User: The target is thioredoxin from Mycoplasma pneumoniae.

Target sequence: MVTEIKSLKQLGELFASNNKVIIDFWAEWCGPCKITGPEFAKAASEVSTVAFAKVNVDEQTDIAAAYKITSLPTIVLFEKGQEKHRAIGFMPKAKIVQLVSQ

Starting antibody Fv: VH: EVKLVESGEGLVKPGGSLKLSCAASGFTFSDYDMSWVRQTPEKRLDWVAYIWGRGLGSYYADTVKGRFTISRDNARNTLYLQMSSLKSEDTAMYYCTRRVFENNSWIMDVWGTGTTVTVSS VL: DIVMTQSQKFMSTSVGDRVSVTCKASQNVDNKLAWYQQKSGQSPKVVIYSASTRYSGVPDRFTGSGSGTDFTLTISNVQSEDLAEYFCHQLSGEQETFGGGTKLEIK

The predicted pose of the binder on its target:
């Protein structure tokens, strides 16, 4: 299940409750985001030990700024709130699963 | 034993600046969200600022936005509050607090002993 | 901002009595409400969170109830150590607010 982040407070709760978090930063105008989003959701259905979330950068401009999101889609893996990996552009499900399984 | 000890008390004039510190011990500091809460001379409690333990997030009471900055040094187990453009209504006892998320709710489960800020002309 | 109103500033009681401290929110806060106890010369301590959940180590004579906008902290069989000021606190949104406090006095 992919949690849609609708507030800064909600994102903070996600980090506080989960050791591993992976986030899909996206926007409605972003073509590659439209094909990455379904792959990200498929990965979330296969991996239950990691919290999967998505952030619409147009709706959450302060979150996007805090994490220095300048290109879309950007997928970021966090462990205990620390950024461990950042990938820009389309990412297929298999790569997402591999990334969170390390 | 979990402990929070604030420091940096001072008497400042309006428009002045002051930096508060909060030394934390007895727990893994970087895992916990932290906040500042103040108590006015009239005993009213006002939440001031909040900072994530995990991640890059902070937010402020509207009354202090743009004037106060919350920050932390996880290597030194220390929380900070940088205050500037101080006003007489900022006069209070300032507490640092530890936050825990339990049963879908936030709790301030540990409070420091407080440090006094007085803003007067 | 959500205004939290504790209409009773002072309450007098006797040991063994039952008292109720009320708190009203200006808009719905669901169950995102906590109660804090502050004894003279001390920092506040959490008593109740999520409107009705007792914090660890808090005596079962403390009971929280309500949801939405109307909340109550009930202390049954009041003890002398319950002499304190009690504050409600909402955290439903980004802007957290406290009630004005209710000071419980023992006769």
């Amino acid at each position: 299940m992919v949690t849609e982040i609708k507030s800064l407070k909600q994102l903070g709760e996600l980090f506080a409750s989960n050791n591993k978090v992976i986030i899909d930063f996206w926007a409605e105008w972003c073509g590659p985001c439209k094909i990455t989003g379904p792959e990200f959701a498929k990965a979330a259905s296969e991996v239950s030990t990691v919290a999967f979330a998505k952030v619409n950068v147009d709706e959450q401009t302060d979150i996007a700024a805090a994490y220095k999101i300048t290109s879309l889609p950007t997928i970021v893996l966090f462990e205990k709130g620390q950024e461990k990996h950042r990938a820009i552009g389309f990412m297929p499900k298999a790569k997402i699963v591999q990334l969170v399984s390390q | 034993e979990v402990k929070l000890v604030e420091s940096g008390e001072g008497l400042v004039k309006p428009g002045g600046s002051l930096k508060l510190s909060c030394a934390a011990s007895g727990f893994t500091f970087s895992d916990y969200d932290m906040s500042w809460v103040r108590q006015t001379p009239e005993k009213r409690l006002d939440w001031v600022a909040y900072i994530w333990g995990r991640g890059l997030g902070s937010y402020y009471a509207d009354t202090v936005k743009g004037r106060f900055t919350i920050s932390r040094d996880n290597a030194r187990n220390t929380l900070y509050l940088q205050m500037s453009s101080l006003k007489s209504e900022d006069t209070a006892m300032y507490y640092c607090t530890r936050r825990v998320f339990e049963n879908n709710s936030w709790i301030m489960d540990v409070w420091g002993t407080g440090t006094t800020v007085t803003v007067s002309s | 901002d959500i205004v939290m109103t504790q209409s009773q500033k002072f309450m007098s009681t006797s040991v063994g009595d039952r008292v109720s401290v009320t708190c009203k929110a200006s808009q719905n806060v669901d169950n995102k409400l906590a109660w804090y106890q502050q004894k003279s010369g001390q920092s506040p301590k959490v008593v109740i969170y999520s409107a009705s959940t007792r914090y660890s180590g808090v005596p079962d004579r403390f009971t929280g109830s309500g949801s939405g906008t109307d909340f109550t902290l009930t202390i049954s069989n009041v003890q002398s150590e319950d002499l304190a000021e009690y504050f409600c606190h909402q955290l439903s949104g980004e802007q957290e607010t406290f009630g004005g406090g209710t000071k419980l006095e023992i006769k």

Model: All structures and outcomes here are computed predictions, and none is a measurement.

User: I'll number each chain sequentially, with H: for heavy, L: for light and no prefix for the target. The first round makes H:L56->F and L:G93->D. What happens?

Model: H:L56, in CDR-H2, packs against Y67 and hydrogen-bonds to it through its backbone, while the backbone of L:G93, in CDR-L3, bonds to K9. The variant is predicted to bind more weakly than the start, which remains the working design. It has no reliable pose, so neither change can be singled out.

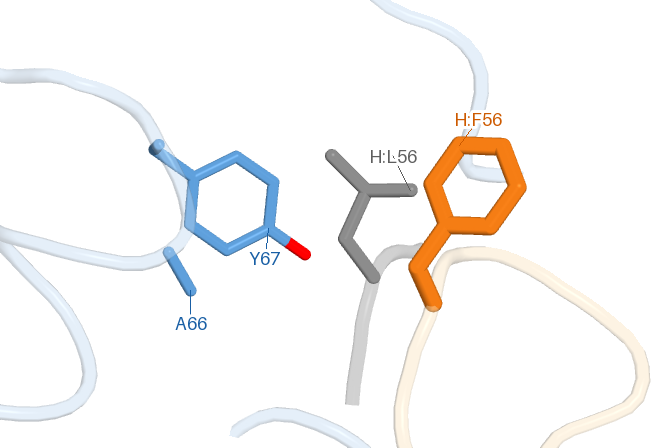
H:L56->F beside A66 and Y67, with the old side chain gray, the new one orange and target residues blue. Throughout, dashed lines are the polar contacts of just the one model drawn; only those that persist from model to model count as bonds in the text.

User: What about H:R54->Q with H:L56->W?

Model: H:R54 hydrogen-bonds to N19 and the F15 backbone, and lies against F15 and the like-charged K80. H:L56 rests on Y67. Predicted binding is weaker, and the model cannot place the antibody with confidence. Any relief of charge repulsion may be outweighed by lost bonds or tryptophan's bulk.

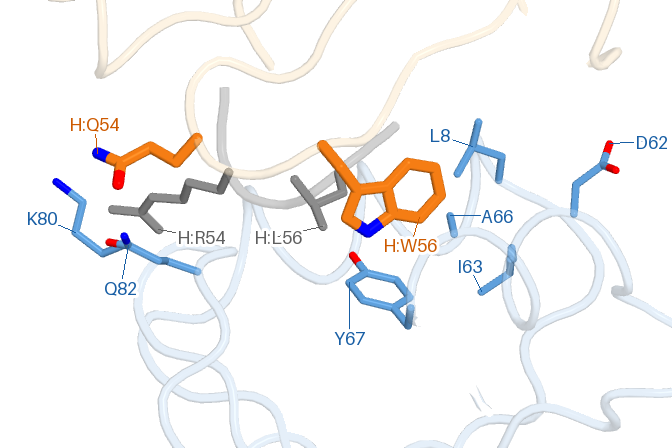
H:R54->Q and H:L56->W near A66, Y67, K80 and Q82.

User: And H:F101->I with L:S92->M?

Model: H:F101, in CDR-H3, packs against E13, and L:S92 only grazes K9. This pair is predicted to bind more weakly. The pose is uncertain, though branched isoleucine may cover the helix surface less well than a flat ring.

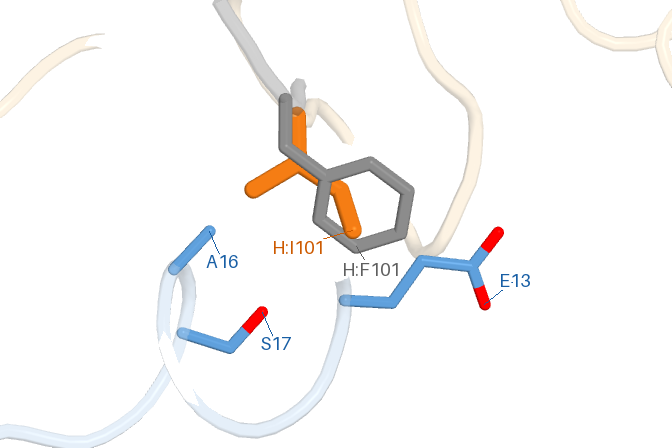
H:F101->I beside E13, A16 and S17.

User: How do H:G55->L and H:L56->Y fare?

Model: H:G55 makes a backbone-to-backbone hydrogen bond with G81, and its neighbor H:L56 contacts Y67. Predicted binding is much weaker, with no dependable pose. Glycine allows turns that leucine resists, so the loop may distort, though the tyrosine could also be responsible.

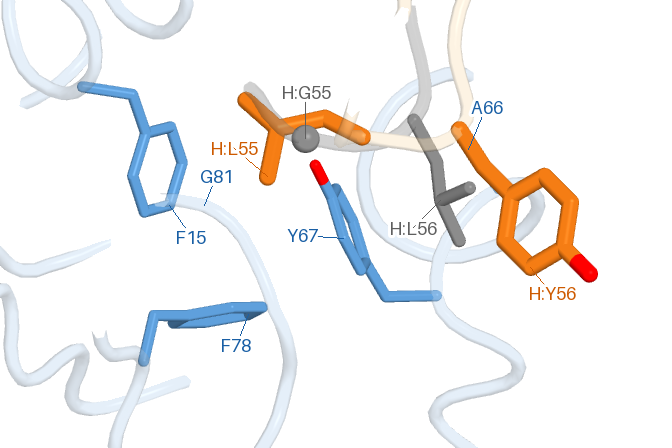
H:G55->L and H:L56->Y near F15, Y67, F78 and G81.

User: Suppose the changes are H:L56->T and L:G93->S.

Model: These replace the leucine on Y67 and the glycine bonded to K9 with small polar residues. The result is predicted to bind more weakly. No trustworthy structure emerges, but threonine offers less packing surface, and serine may restrict the light-chain loop.

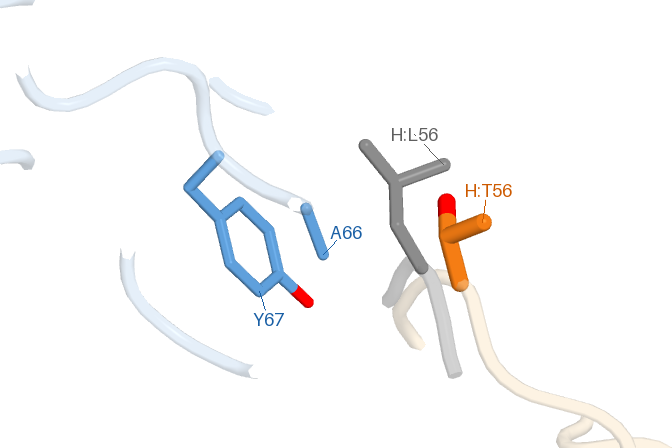
H:L56->T beside A66 and Y67.

User: What do H:Y59->R and L:G93->E do?

Model: H:Y59 packs against L8, and L:G93 has its backbone bond to K9. Predicted binding is far weaker, and the pose is unresolved. Arginine might be repelled by K9, or position 93 may need glycine's flexibility.

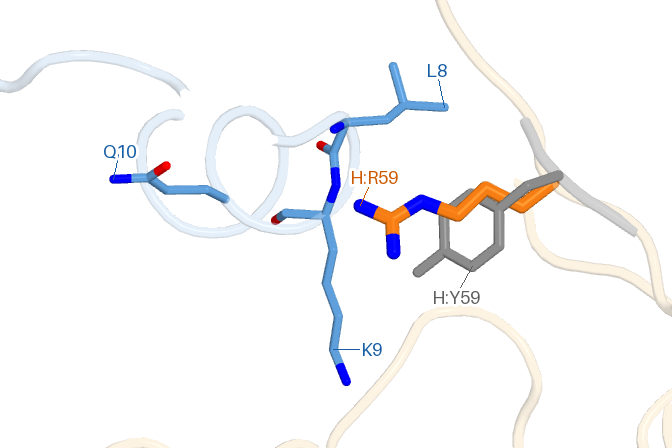
H:Y59->R near L8, K9 and Q10, with the variant laid onto the earlier design's pose.

User: Next come H:W52->F and H:L56->R.

Model: H:W52 covers L8, L11, G12 and F15, a hydrophobic helix face, and H:L56 sits against Y67. The variant is predicted to bind much more tightly and becomes the working design.

H:F52 covers the same four residues. H:R56 keeps both Y67 contacts and adds a hydrogen bond to the A66 backbone. H:Y59 gains packing on K9, while H:R54 loses contact with F15. The smaller ring may sit more comfortably, and arginine can both pack with its stem and bond with its tip, but the two share the credit.

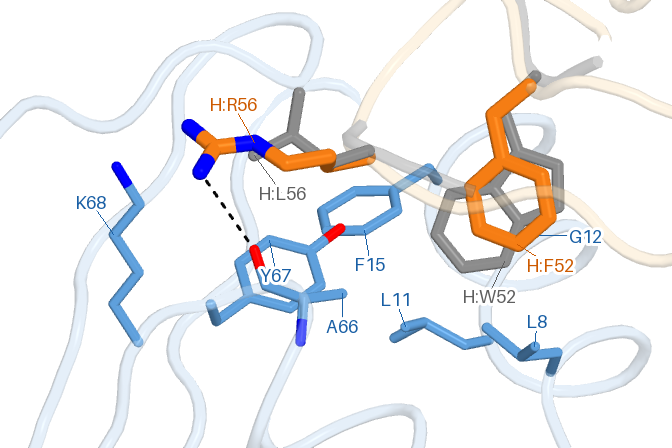
H:W52->F and H:L56->R against L8, L11, G12, F15, A66 and Y67.

User: From there, what about H:F52->N and H:Y59->Q?

Model: H:F52 spans that hydrophobic face, and H:Y59 touches L8 and K9. Predicted binding is much weaker. H:N52 reaches only L8, while H:Q59 keeps L8 and hydrogen-bonds to K9. Other contacts shuffle, and the L:L91 backbone bond to K9 disappears. The new polar contacts probably cannot make up for uncovering L11, G12 and F15.

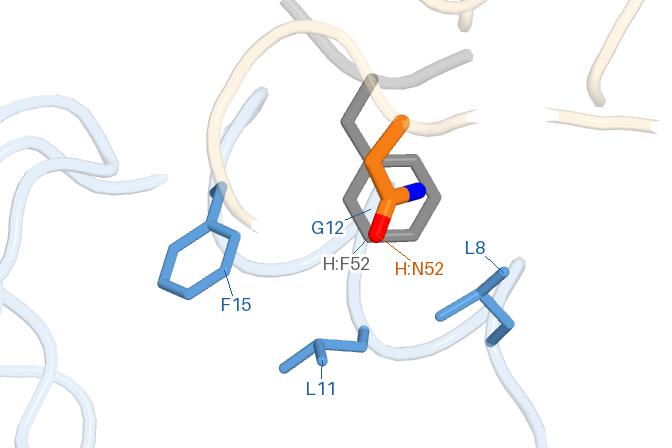
H:F52->N beside L8, L11, G12 and F15.

User: And H:Y59->R with L:E94->A?

Model: H:Y59 lies against L8 and K9, and L:E94 hydrogen-bonds to the L8 backbone. This variant is predicted to bind far more weakly and has no convincing pose. Both changes make the surroundings of K9 more positive, which plausibly repels it.

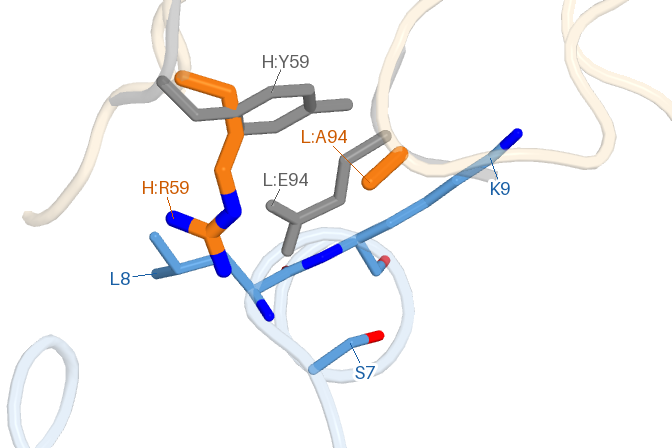
H:Y59->R and L:E94->A near S7, L8 and K9, with the variant laid onto the earlier design's pose.

User: What happens with H:R56->L and H:W106->F?

Model: H:R56 engages A66 and Y67, while H:W106, in CDR-H3, packs against E13 and A16. Predicted binding is weaker. Leucine retains the Y67 contacts but loses the A66 bond. H:F106 keeps its neighbors and adds G12, and H:F101 reaches A16. That points toward arginine's bond mattering, although the smaller ring at 106 may also cost something.

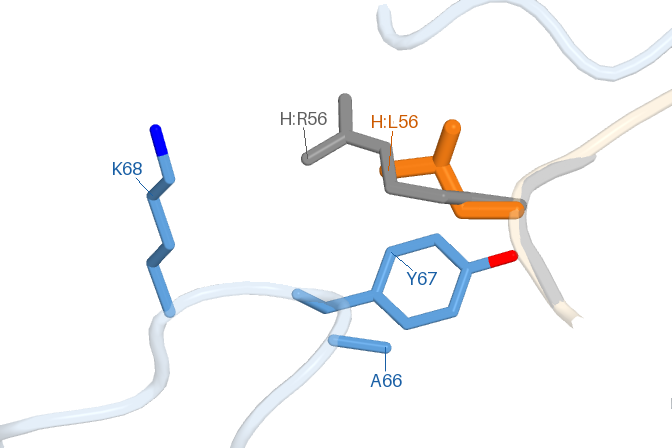
H:R56->L beside A66, Y67 and K68.

User: How about H:F101->N and L:E94->Y?

Model: The phenylalanine rests on E13, and the glutamate bonds to the L8 backbone. Predicted binding is much weaker, with the antibody's placement uncertain. Losing the ring, the acid or both could explain it.

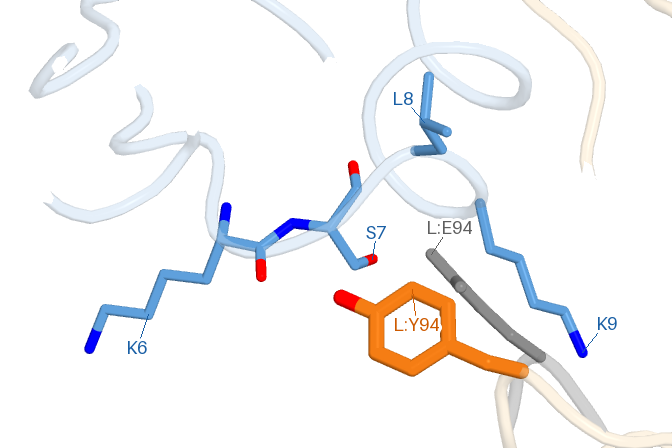
L:E94->Y near K6, S7, L8 and K9, with the variant laid onto the earlier design's pose.

User: What of H:R54->D with L:S92->L?

Model: H:R54 now bonds to N19 and lies against K80, while L:S92 just brushes K9. The pair is predicted to bind more tightly, so both changes enter the working design.

H:D54 packs against Y67 and hydrogen-bonds to it, and L:L92 still hardly meets K9. CDR-H2 resettles: H:R56 trades its hydrogen bonds to A66 and Y67 for packing on A66 and a salt bridge with E83. H:G55 loses its G81 bond, and the H:S30 backbone gains one to Q82. Removing a positive charge near K80 may allow this arrangement, though the aspartate is not tested alone.

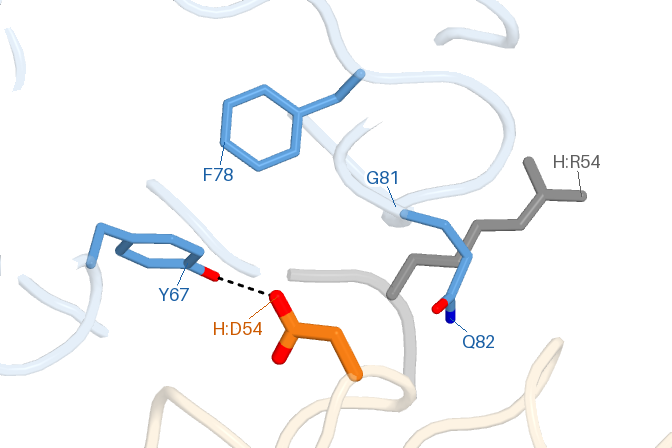
H:R54->D near Y67, F78, G81 and Q82, with the old binder laid onto the new pose.

User: Then H:S30->Q and H:G57->N?

Model: H:S30, in CDR-H1, holds the backbone bond to Q82, and H:G57 lightly touches L8 and Y67. The variant is predicted to bind much more weakly. With no firm pose the cause is unclear, but larger side chains may not fit here.

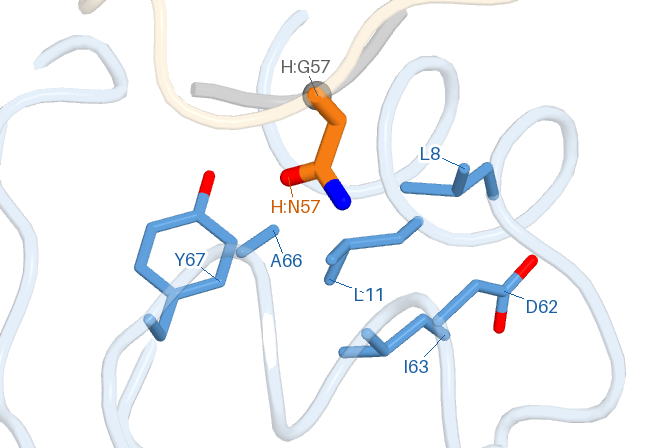
H:G57->N near L8, L11, I63 and Y67, with the variant laid onto the earlier design's pose.

User: What follows from H:F52->W and H:F101->Y?

Model: H:F52 covers L8, L11, G12 and F15, and H:F101 now spans E13, A16 and S17. Predicted binding is far weaker. H:W52 additionally touches Y67, while H:D54 loses Y67 and H:S30 loses its Q82 bond. H:Y101 no longer reaches S17. The larger ring at 52 may push the heavy-chain loops out of place, consistent with the earlier gain when it shrank.

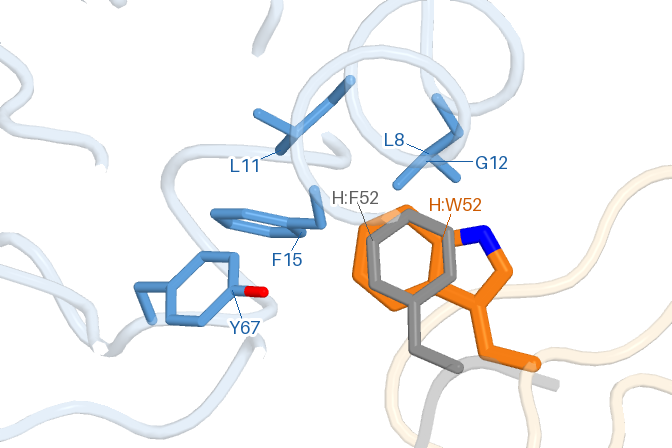
H:F52->W beside L8, L11, G12, F15 and Y67.

User: And H:Y59->S with H:F101->W?

Model: H:Y59 at this point packs only on K9, and H:F101 lies over E13, A16 and S17. Predicted binding is stronger, and both changes are carried forward. H:W101 covers the same three residues, H:S59 merely skims L8, and L:E96 gains packing against K9. Serine may give that glutamate room, while tryptophan offers the helix a broader face; either could drive the gain.

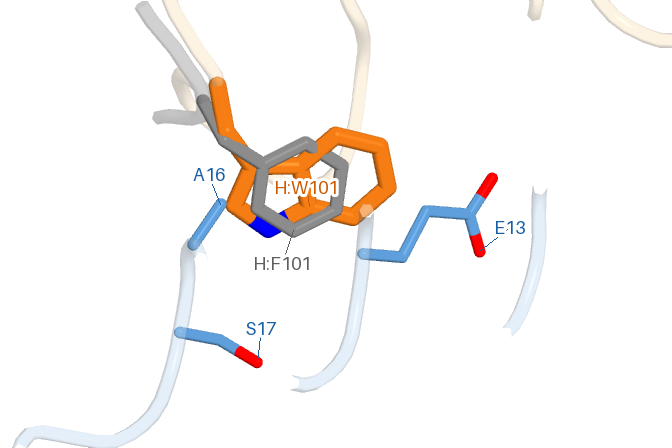
H:F101->W against E13, A16 and S17.

User: What about H:S59->G and L:L91->W?

Model: H:S59 has only slight contact with L8, while the L:L91 backbone bonds to K9. This variant is predicted to bind much more weakly, and its pose is unreliable. Tryptophan may crowd K9, or glycine may loosen the heavy-chain backbone.

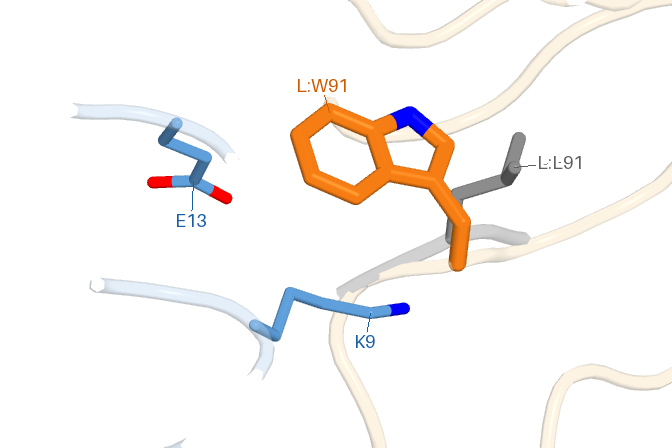
L:L91->W near K9 and E13, with the variant laid onto the earlier design's pose.

User: Which design comes out best overall?

Model: The one carrying H:W52->F, H:R54->D, H:L56->R, H:Y59->S, H:F101->W and L:S92->L. It is predicted to bind far more tightly than the start, with a confidently modelled interface.

Its sequence: VH: EVKLVESGEGLVKPGGSLKLSCAASGFTFSDYDMSWVRQTPEKRLDWVAYIFGDGRGSSYADTVKGRFTISRDNARNTLYLQMSSLKSEDTAMYYCTRRVWENNSWIMDVWGTGTTVTVSS VL: DIVMTQSQKFMSTSVGDRVSVTCKASQNVDNKLAWYQQKSGQSPKVVIYSASTRYSGVPDRFTGSGSGTDFTLTISNVQSEDLAEYFCHQLLGEQETFGGGTKLEIK

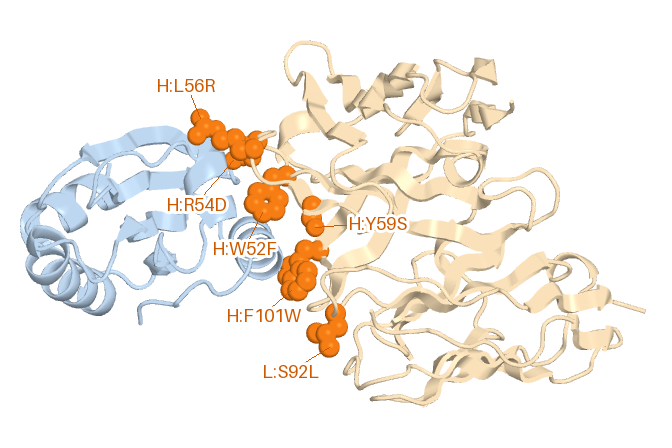
The whole final complex, with the target pale blue, the binder pale orange and side chains that differ from the start as orange spheres.

User: So what does this target want from a binder?

Model: The predictions favor aromatic cover along the helix from L8 to S17: phenylalanine at H:52 over L8, L11, G12 and F15, and tryptophans at H:101 and H:106 around E13 and A16. Near Y67, they favor a hydrogen-bonding aspartate at H:54 and arginine at H:56, which packs there and pairs with E83 despite nearby R86. The H:S30 backbone adds a bond to Q82.

K9 is held by the backbones of L:L91 and L:G93 and a salt bridge with L:E96, alongside a small serine at H:59. H:R99 already lies close to K9, so more positive charge there looks unwise.

Since every change comes paired, the cautions are inferences. The predictions disfavor tryptophan or asparagine at H:52, aromatics at H:56, nonaromatic residues at H:101 and bulk at L:91, as well as replacing L:E94 or the loop glycines H:G55, H:G57 and L:G93.